The target is a GCN5 family acetyltransferase from Micrococcaceae.

Target sequence: MCPSEPTAPSSPAPLAGRVELLDVTEEILEKLLDVALTDAAADDVTPPLGASAGWNQERISWFRNYHRAAAAGLDGPAAEKSWAVSCGGRLAGSIRLKCTGTEPSGMPALETGLWLGRSFRGRGIGREALKLVSAVASAVGAAVLQAETTAGNTAAQALLRSAGAELAGDGVITPLTARITL

Starting binder sequence: DLMDRVVTDRLRARGIEVPDDPSPEYQEIRRLMRDRFRRRLANPDSLAFSSSGADYLYEKLRRYLAEQAAQ

All structures and binding outcomes described here are computed predictions, not measurements.

The first design introduces R14A and D45S into the starting binder, which serves as the reference until a design improves on it. The predicted effect on binding is unfavorable. In the reference, binder R14 forms a salt bridge with target E148, while binder D45 pairs with target R118 and hydrogen-bonds through its backbone to target R121. The variant cannot be placed reliably on the target, so the loss of both charge pairs is only a plausible explanation.

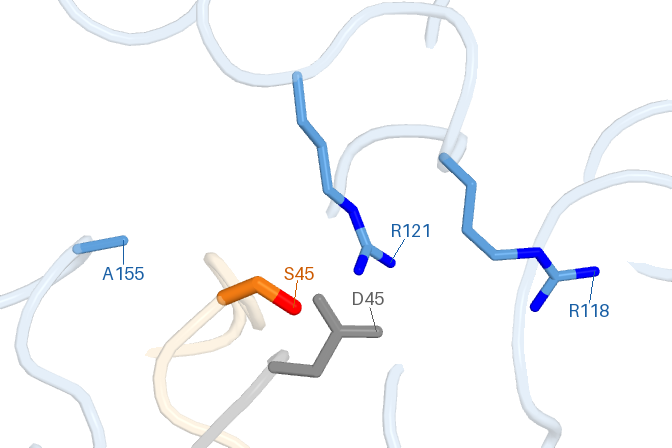
Binder D45S near target R118, R121 and A155, with the old side chain in gray, the new one in orange and target residues in blue. Each close-up shows one of several predicted models, with close polar atoms joined by dashes; some don't hold up in repeat predictions, and the text doesn't count them.

What V6I and Y56M do together is reduce predicted binding. In the reference, V6 in the binder's first helix rests against target I173, and Y56 in its third helix lies against target P47, L49 and W62. Isoleucine adds bulk and methionine removes an aromatic ring. Either could disturb these nonpolar contacts, but the modelled complex is too uncertain to show how.

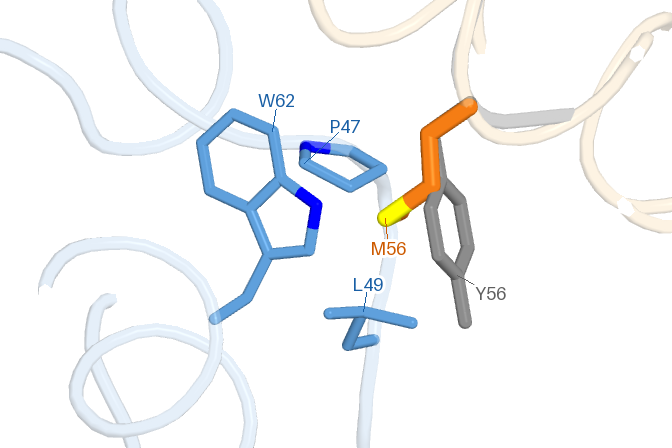
Binder Y56M, laid onto the earlier design's pose, with target P47, L49 and W62.

With G53I and Y56F, both in the third helix, the binder is predicted to hold the target more loosely. Binder G53 only grazes target T46 and P47, and a branched side chain may not fit there. Phenylalanine keeps the ring at position 56 but lacks the hydroxyl. No dependable binding geometry emerges to separate the two effects.

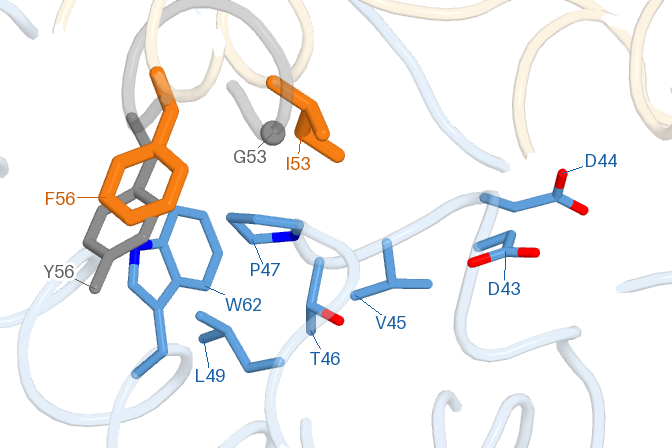
Binder Y56F and G53I with target residues D43 to P47, L49 and W62.

The computed effect of P44L and S46A, in the binder's loop, is unfavorable. In the reference, binder P44 brushes target G152, N153 and T154, and binder S46 hydrogen-bonds to target D44 and, through its backbone, to target N153. Removing both a rigid proline and a hydroxyl may loosen the loop, although the new contacts cannot be assigned with confidence.

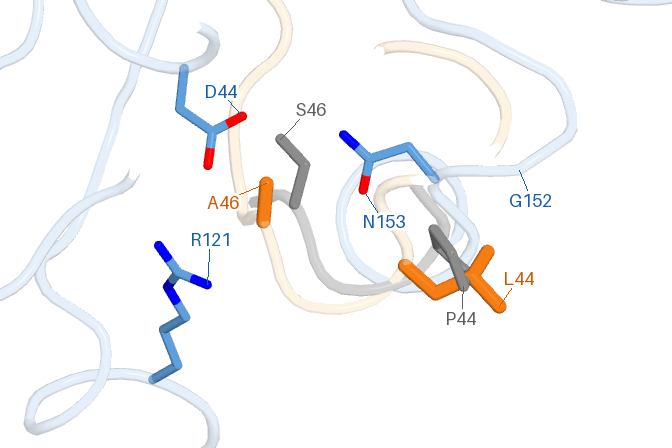
Binder S46A and P44L with target D44, R121, G152 and N153.

A48S and D55E leave predicted binding about where it was, and the starting binder remains the reference. Binder S48 keeps alanine's contacts with target D44, W115 and N153 and adds a hydrogen bond to the D44 backbone. In the third helix, binder E55 loses the salt bridge to target R96 while staying near the like-charged target E111. The gain and loss may cancel, or both may matter little.

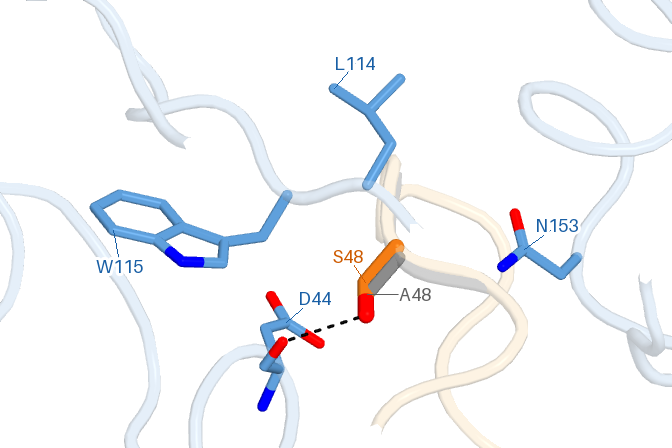
Binder A48S with target D44, L114, W115 and N153.

With R36Y and S46T, the binder is predicted to bind far more tightly, and this design becomes the reference. In the second helix, binder Y36 retains arginine's contact with target P48 and its hydrogen bond to the target D43 backbone, gives up the bond to target T46, and adds packing against D43. In the loop, binder T46 packs against target D44 where serine made a hydrogen bond, and its backbone bond moves from target N153 to R121. Binder R40 and P44 also settle against target D43 and G152, respectively. Closer packing probably underlies the gain, but neither substitution is tested alone.

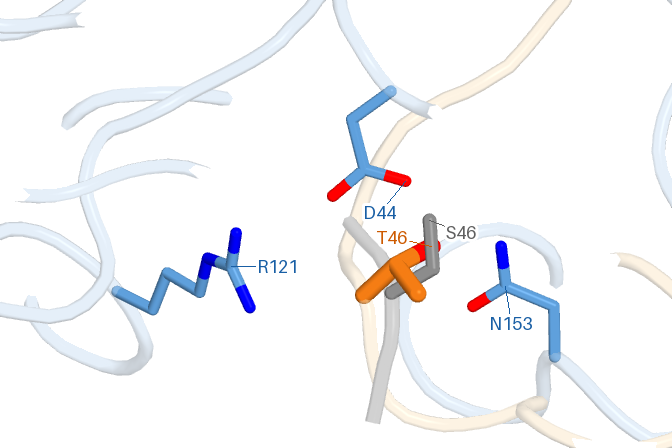
Binder S46T with target D44, R121 and N153.

For T46A and A48S, the predicted effect is essentially null, and neither is kept. Binder A46 loses the packing against target D44, and its backbone bond returns to target N153. Binder S48 contacts target D44, W115 and N153 as alanine does. Threonine thus appears dispensable in this context, which hints that Y36 contributes more to the preceding gain.

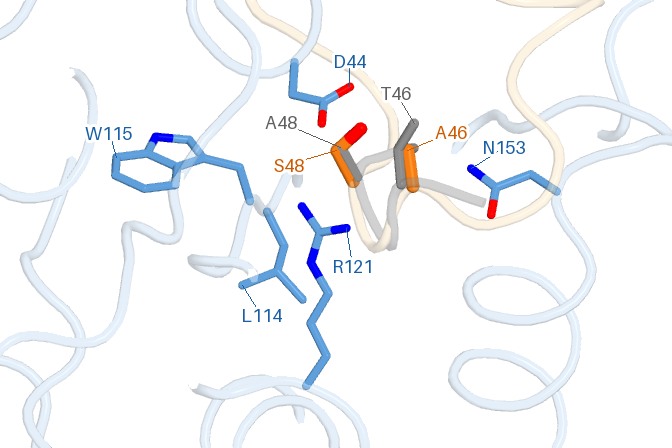
Binder A48S and T46A with target D44, L114, W115, R121 and N153.

What A48K and Y56M do is sharply reduce predicted binding. Binder K48 reaches the backbone of target D43 but no longer lies against target W115, and binder M56 keeps target P47 and L49 but loses W62. Binder Y36 and R40 also lose their hydrogen bonds to target D43. Lysine may be too long for a site that accepts alanine and serine, and new contacts from binder F49, S50 and S51 evidently do not compensate.

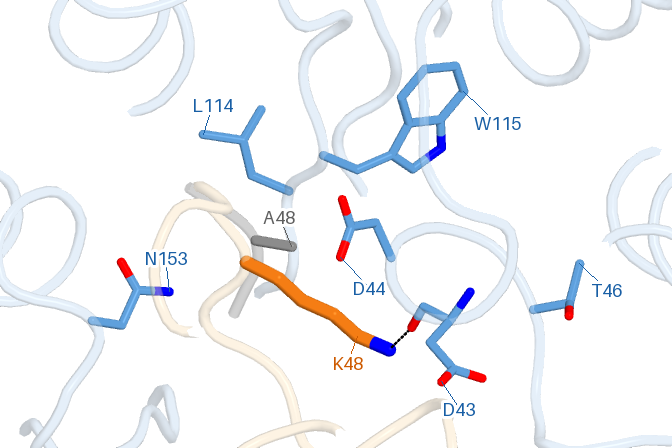
Binder A48K with target D43, D44, T46, L114, W115 and N153.

Carrying V6E and L41Y, the binder is expected to bind far more loosely than the reference. Binder E6 only skims target I173, against which valine packs, while Y41 in the second helix meets target T150 as leucine does. Binder P44 and T46 lose their packing, although binder R10 gains a salt bridge with target E148. A carboxylate beside a nonpolar patch is a likely liability, and the larger ring may also displace the loop.

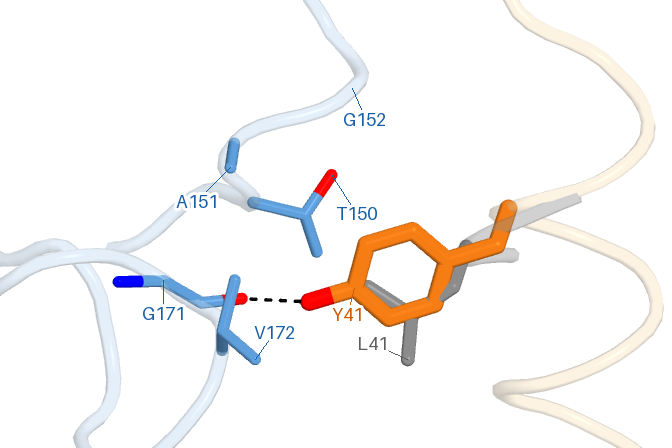
Binder L41Y with target T150, A151, G152, G171 and V172.

The modelled effect of R14H and S50L on binding is unfavorable. Binder H14 loses the salt bridge to target E148 and finds no stable partner. In the reference loop, binder S50 lies against target E111 and hydrogen-bonds with target R96, T112 and E148, whereas leucine makes only marginal contact with E148. Binder S51 picks up bonds to target R96 and E111, but this polar site seems better suited to serine at position 50.

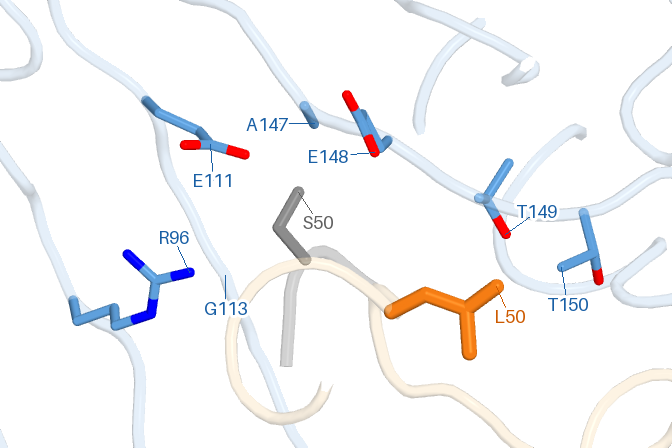
Binder S50L with target R96, E111, G113 and A147 to T150.

R14E and R39K together greatly weaken predicted binding. Binder E14 has no lasting target contact, consistent with repulsion from target E148. In the second helix, binder R39 pairs with target D43 and rests on target A53, whereas lysine scarcely reaches D43. Losing both salt bridges probably outweighs the new packing of binder L2 and F37 along target V172 to T174.

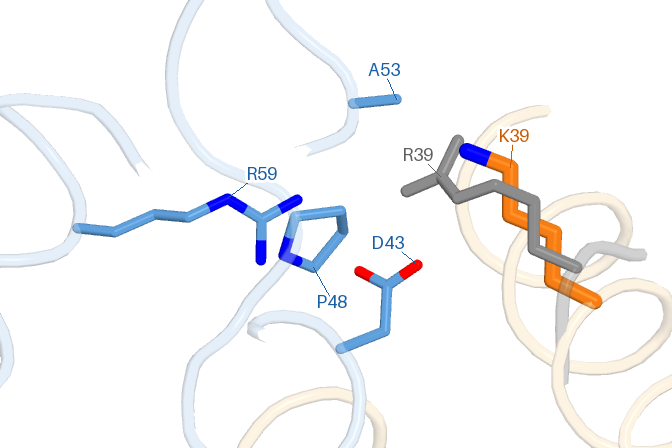
Binder R39K with target D43, P48, A53 and R59.

With P44D and L57F, the binder is predicted to bind more loosely. Binder D44 largely gives up proline's contact with target G152, while F57 in the third helix preserves leucine's contact with target P48. Binder D55 switches its salt bridge from target R96 to K98, and binder Y36 loses its hydrogen bond to target D43. A more flexible loop is one possible cause, since both designs that replace P44 fare worse.

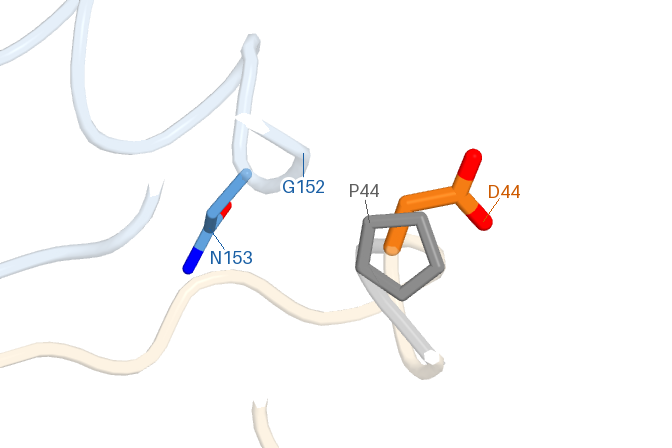
Binder P44D with target G152 and N153.

The predicted effect of D9A and L32I is favorable, and both enter the reference. In the second helix, binder I32 packs against target P48, which leucine hardly reaches. In the first helix, binder D9 and its alanine replacement both sit at the fringe of target I173. Binder D45 also gains a hydrogen bond to the target A155 backbone. The benefit may come from better coverage of P48, from alanine's preference for helices, or from both.

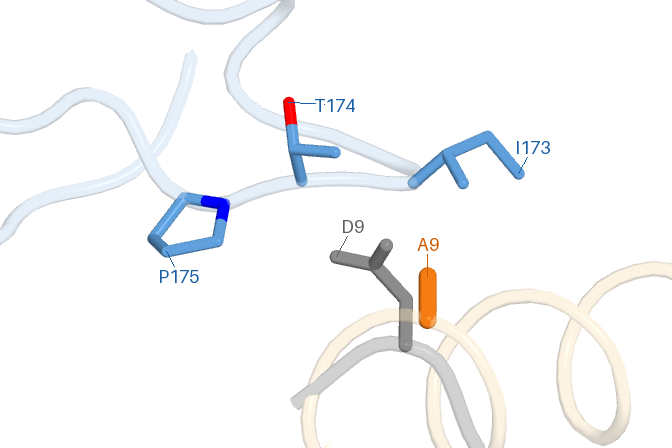
Binder D9A with target I173, T174 and P175.

What Y36V and F49L do is reduce computed binding by a wide margin. Binder V36 still touches target P48 but loses tyrosine's contacts with target D43, and binder R40 loses its salt bridge to target D44. In the loop, binder F49 fills a pocket formed by target T112, G113, L114, A147, A156 and L160. Leucine keeps the backbone hydrogen bond with L114 but no longer reaches T112 or A147. Both smaller side chains appear to underfill their sites.

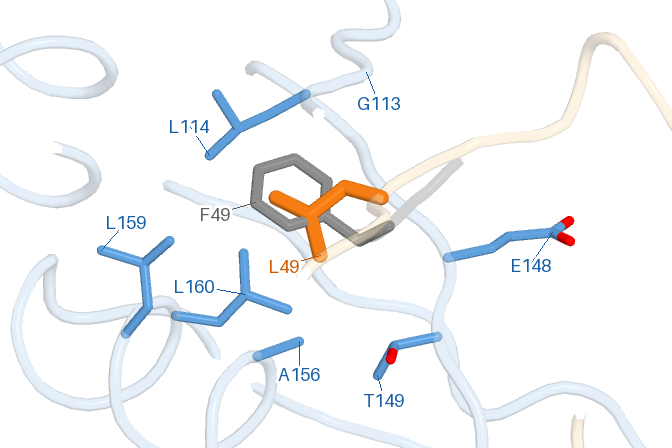
Binder F49L with target G113, L114, E148, T149, A156, L159 and L160.

With R14K and S52P, the binder is predicted to bind more tightly, and both are retained. Binder K14 preserves the salt bridge to target E148. At the start of the third helix, binder P52 keeps serine's contact with target W62 and adds target V45, T46 and P47, while binder S51 gains packing against target D44. Proline suits a helix's first turn, and its broader contact may explain the gain. The design improves even though binder Y36 loses its hydrogen bond to target D43, binder D55 its salt bridge to target R96, and binder Y56 its contact with target W62.

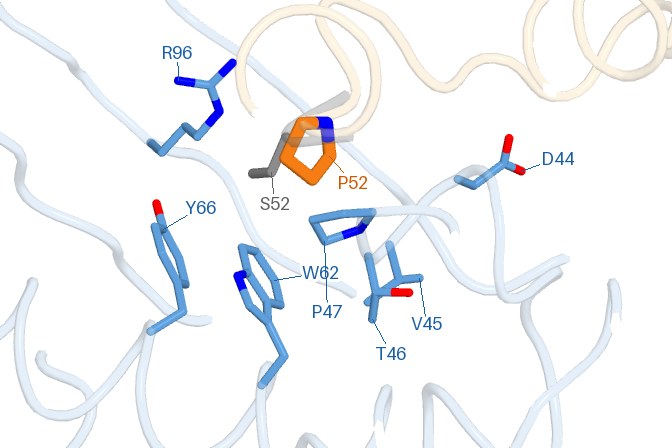
Binder S52P with target residues D44 to P47, W62, Y66 and R96.

This design is the best of the series, combining D9A, R14K, L32I, R36Y, S46T and S52P. Its interface is modelled with confidence, and its predicted binding is far better than that of the starting binder.

Final binder sequence: DLMDRVVTARLRAKGIEVPDDPSPEYQEIRRIMRDYFRRRLANPDTLAFSSPGADYLYEKLRRYLAEQAAQ

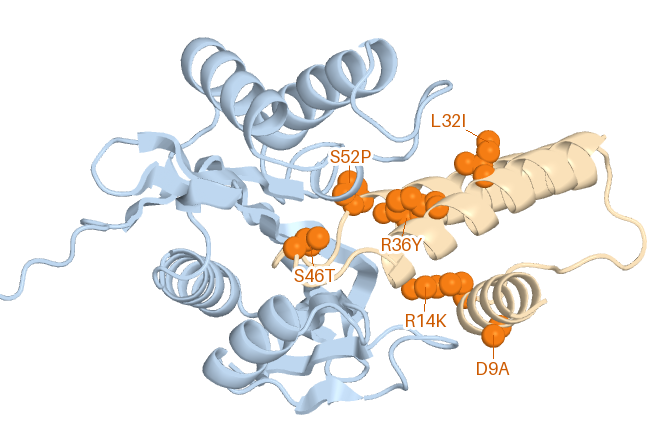
The final complex, with the target in pale blue, the binder in pale orange and side chains that differ from the start as orange spheres.

The predictions favor a binder loop that places aromatic F49 in the pocket around target L114 and nonpolar L47 against target L116 and L159. Around these, they favor binder P44, a small residue at 48 and a hydrogen-bonding serine at 50. The target segment from D43 to L49 is best covered by rings and branched side chains, supplied by binder I32, Y36, P52, Y56 and L57. Target E148, D43 and D44 are matched by positive charges at binder positions 14, 39 and 40, with either lysine or arginine serving at 14, and target I173 by nonpolar binder V6.

The predictions disfavor designs that remove the charge at binder position 14, put acids at 6 or 44, enlarge 48 or 50, replace Y56, or shrink Y36 and F49. Because every substitution is tested as part of a pair, these preferences for individual positions remain inferences.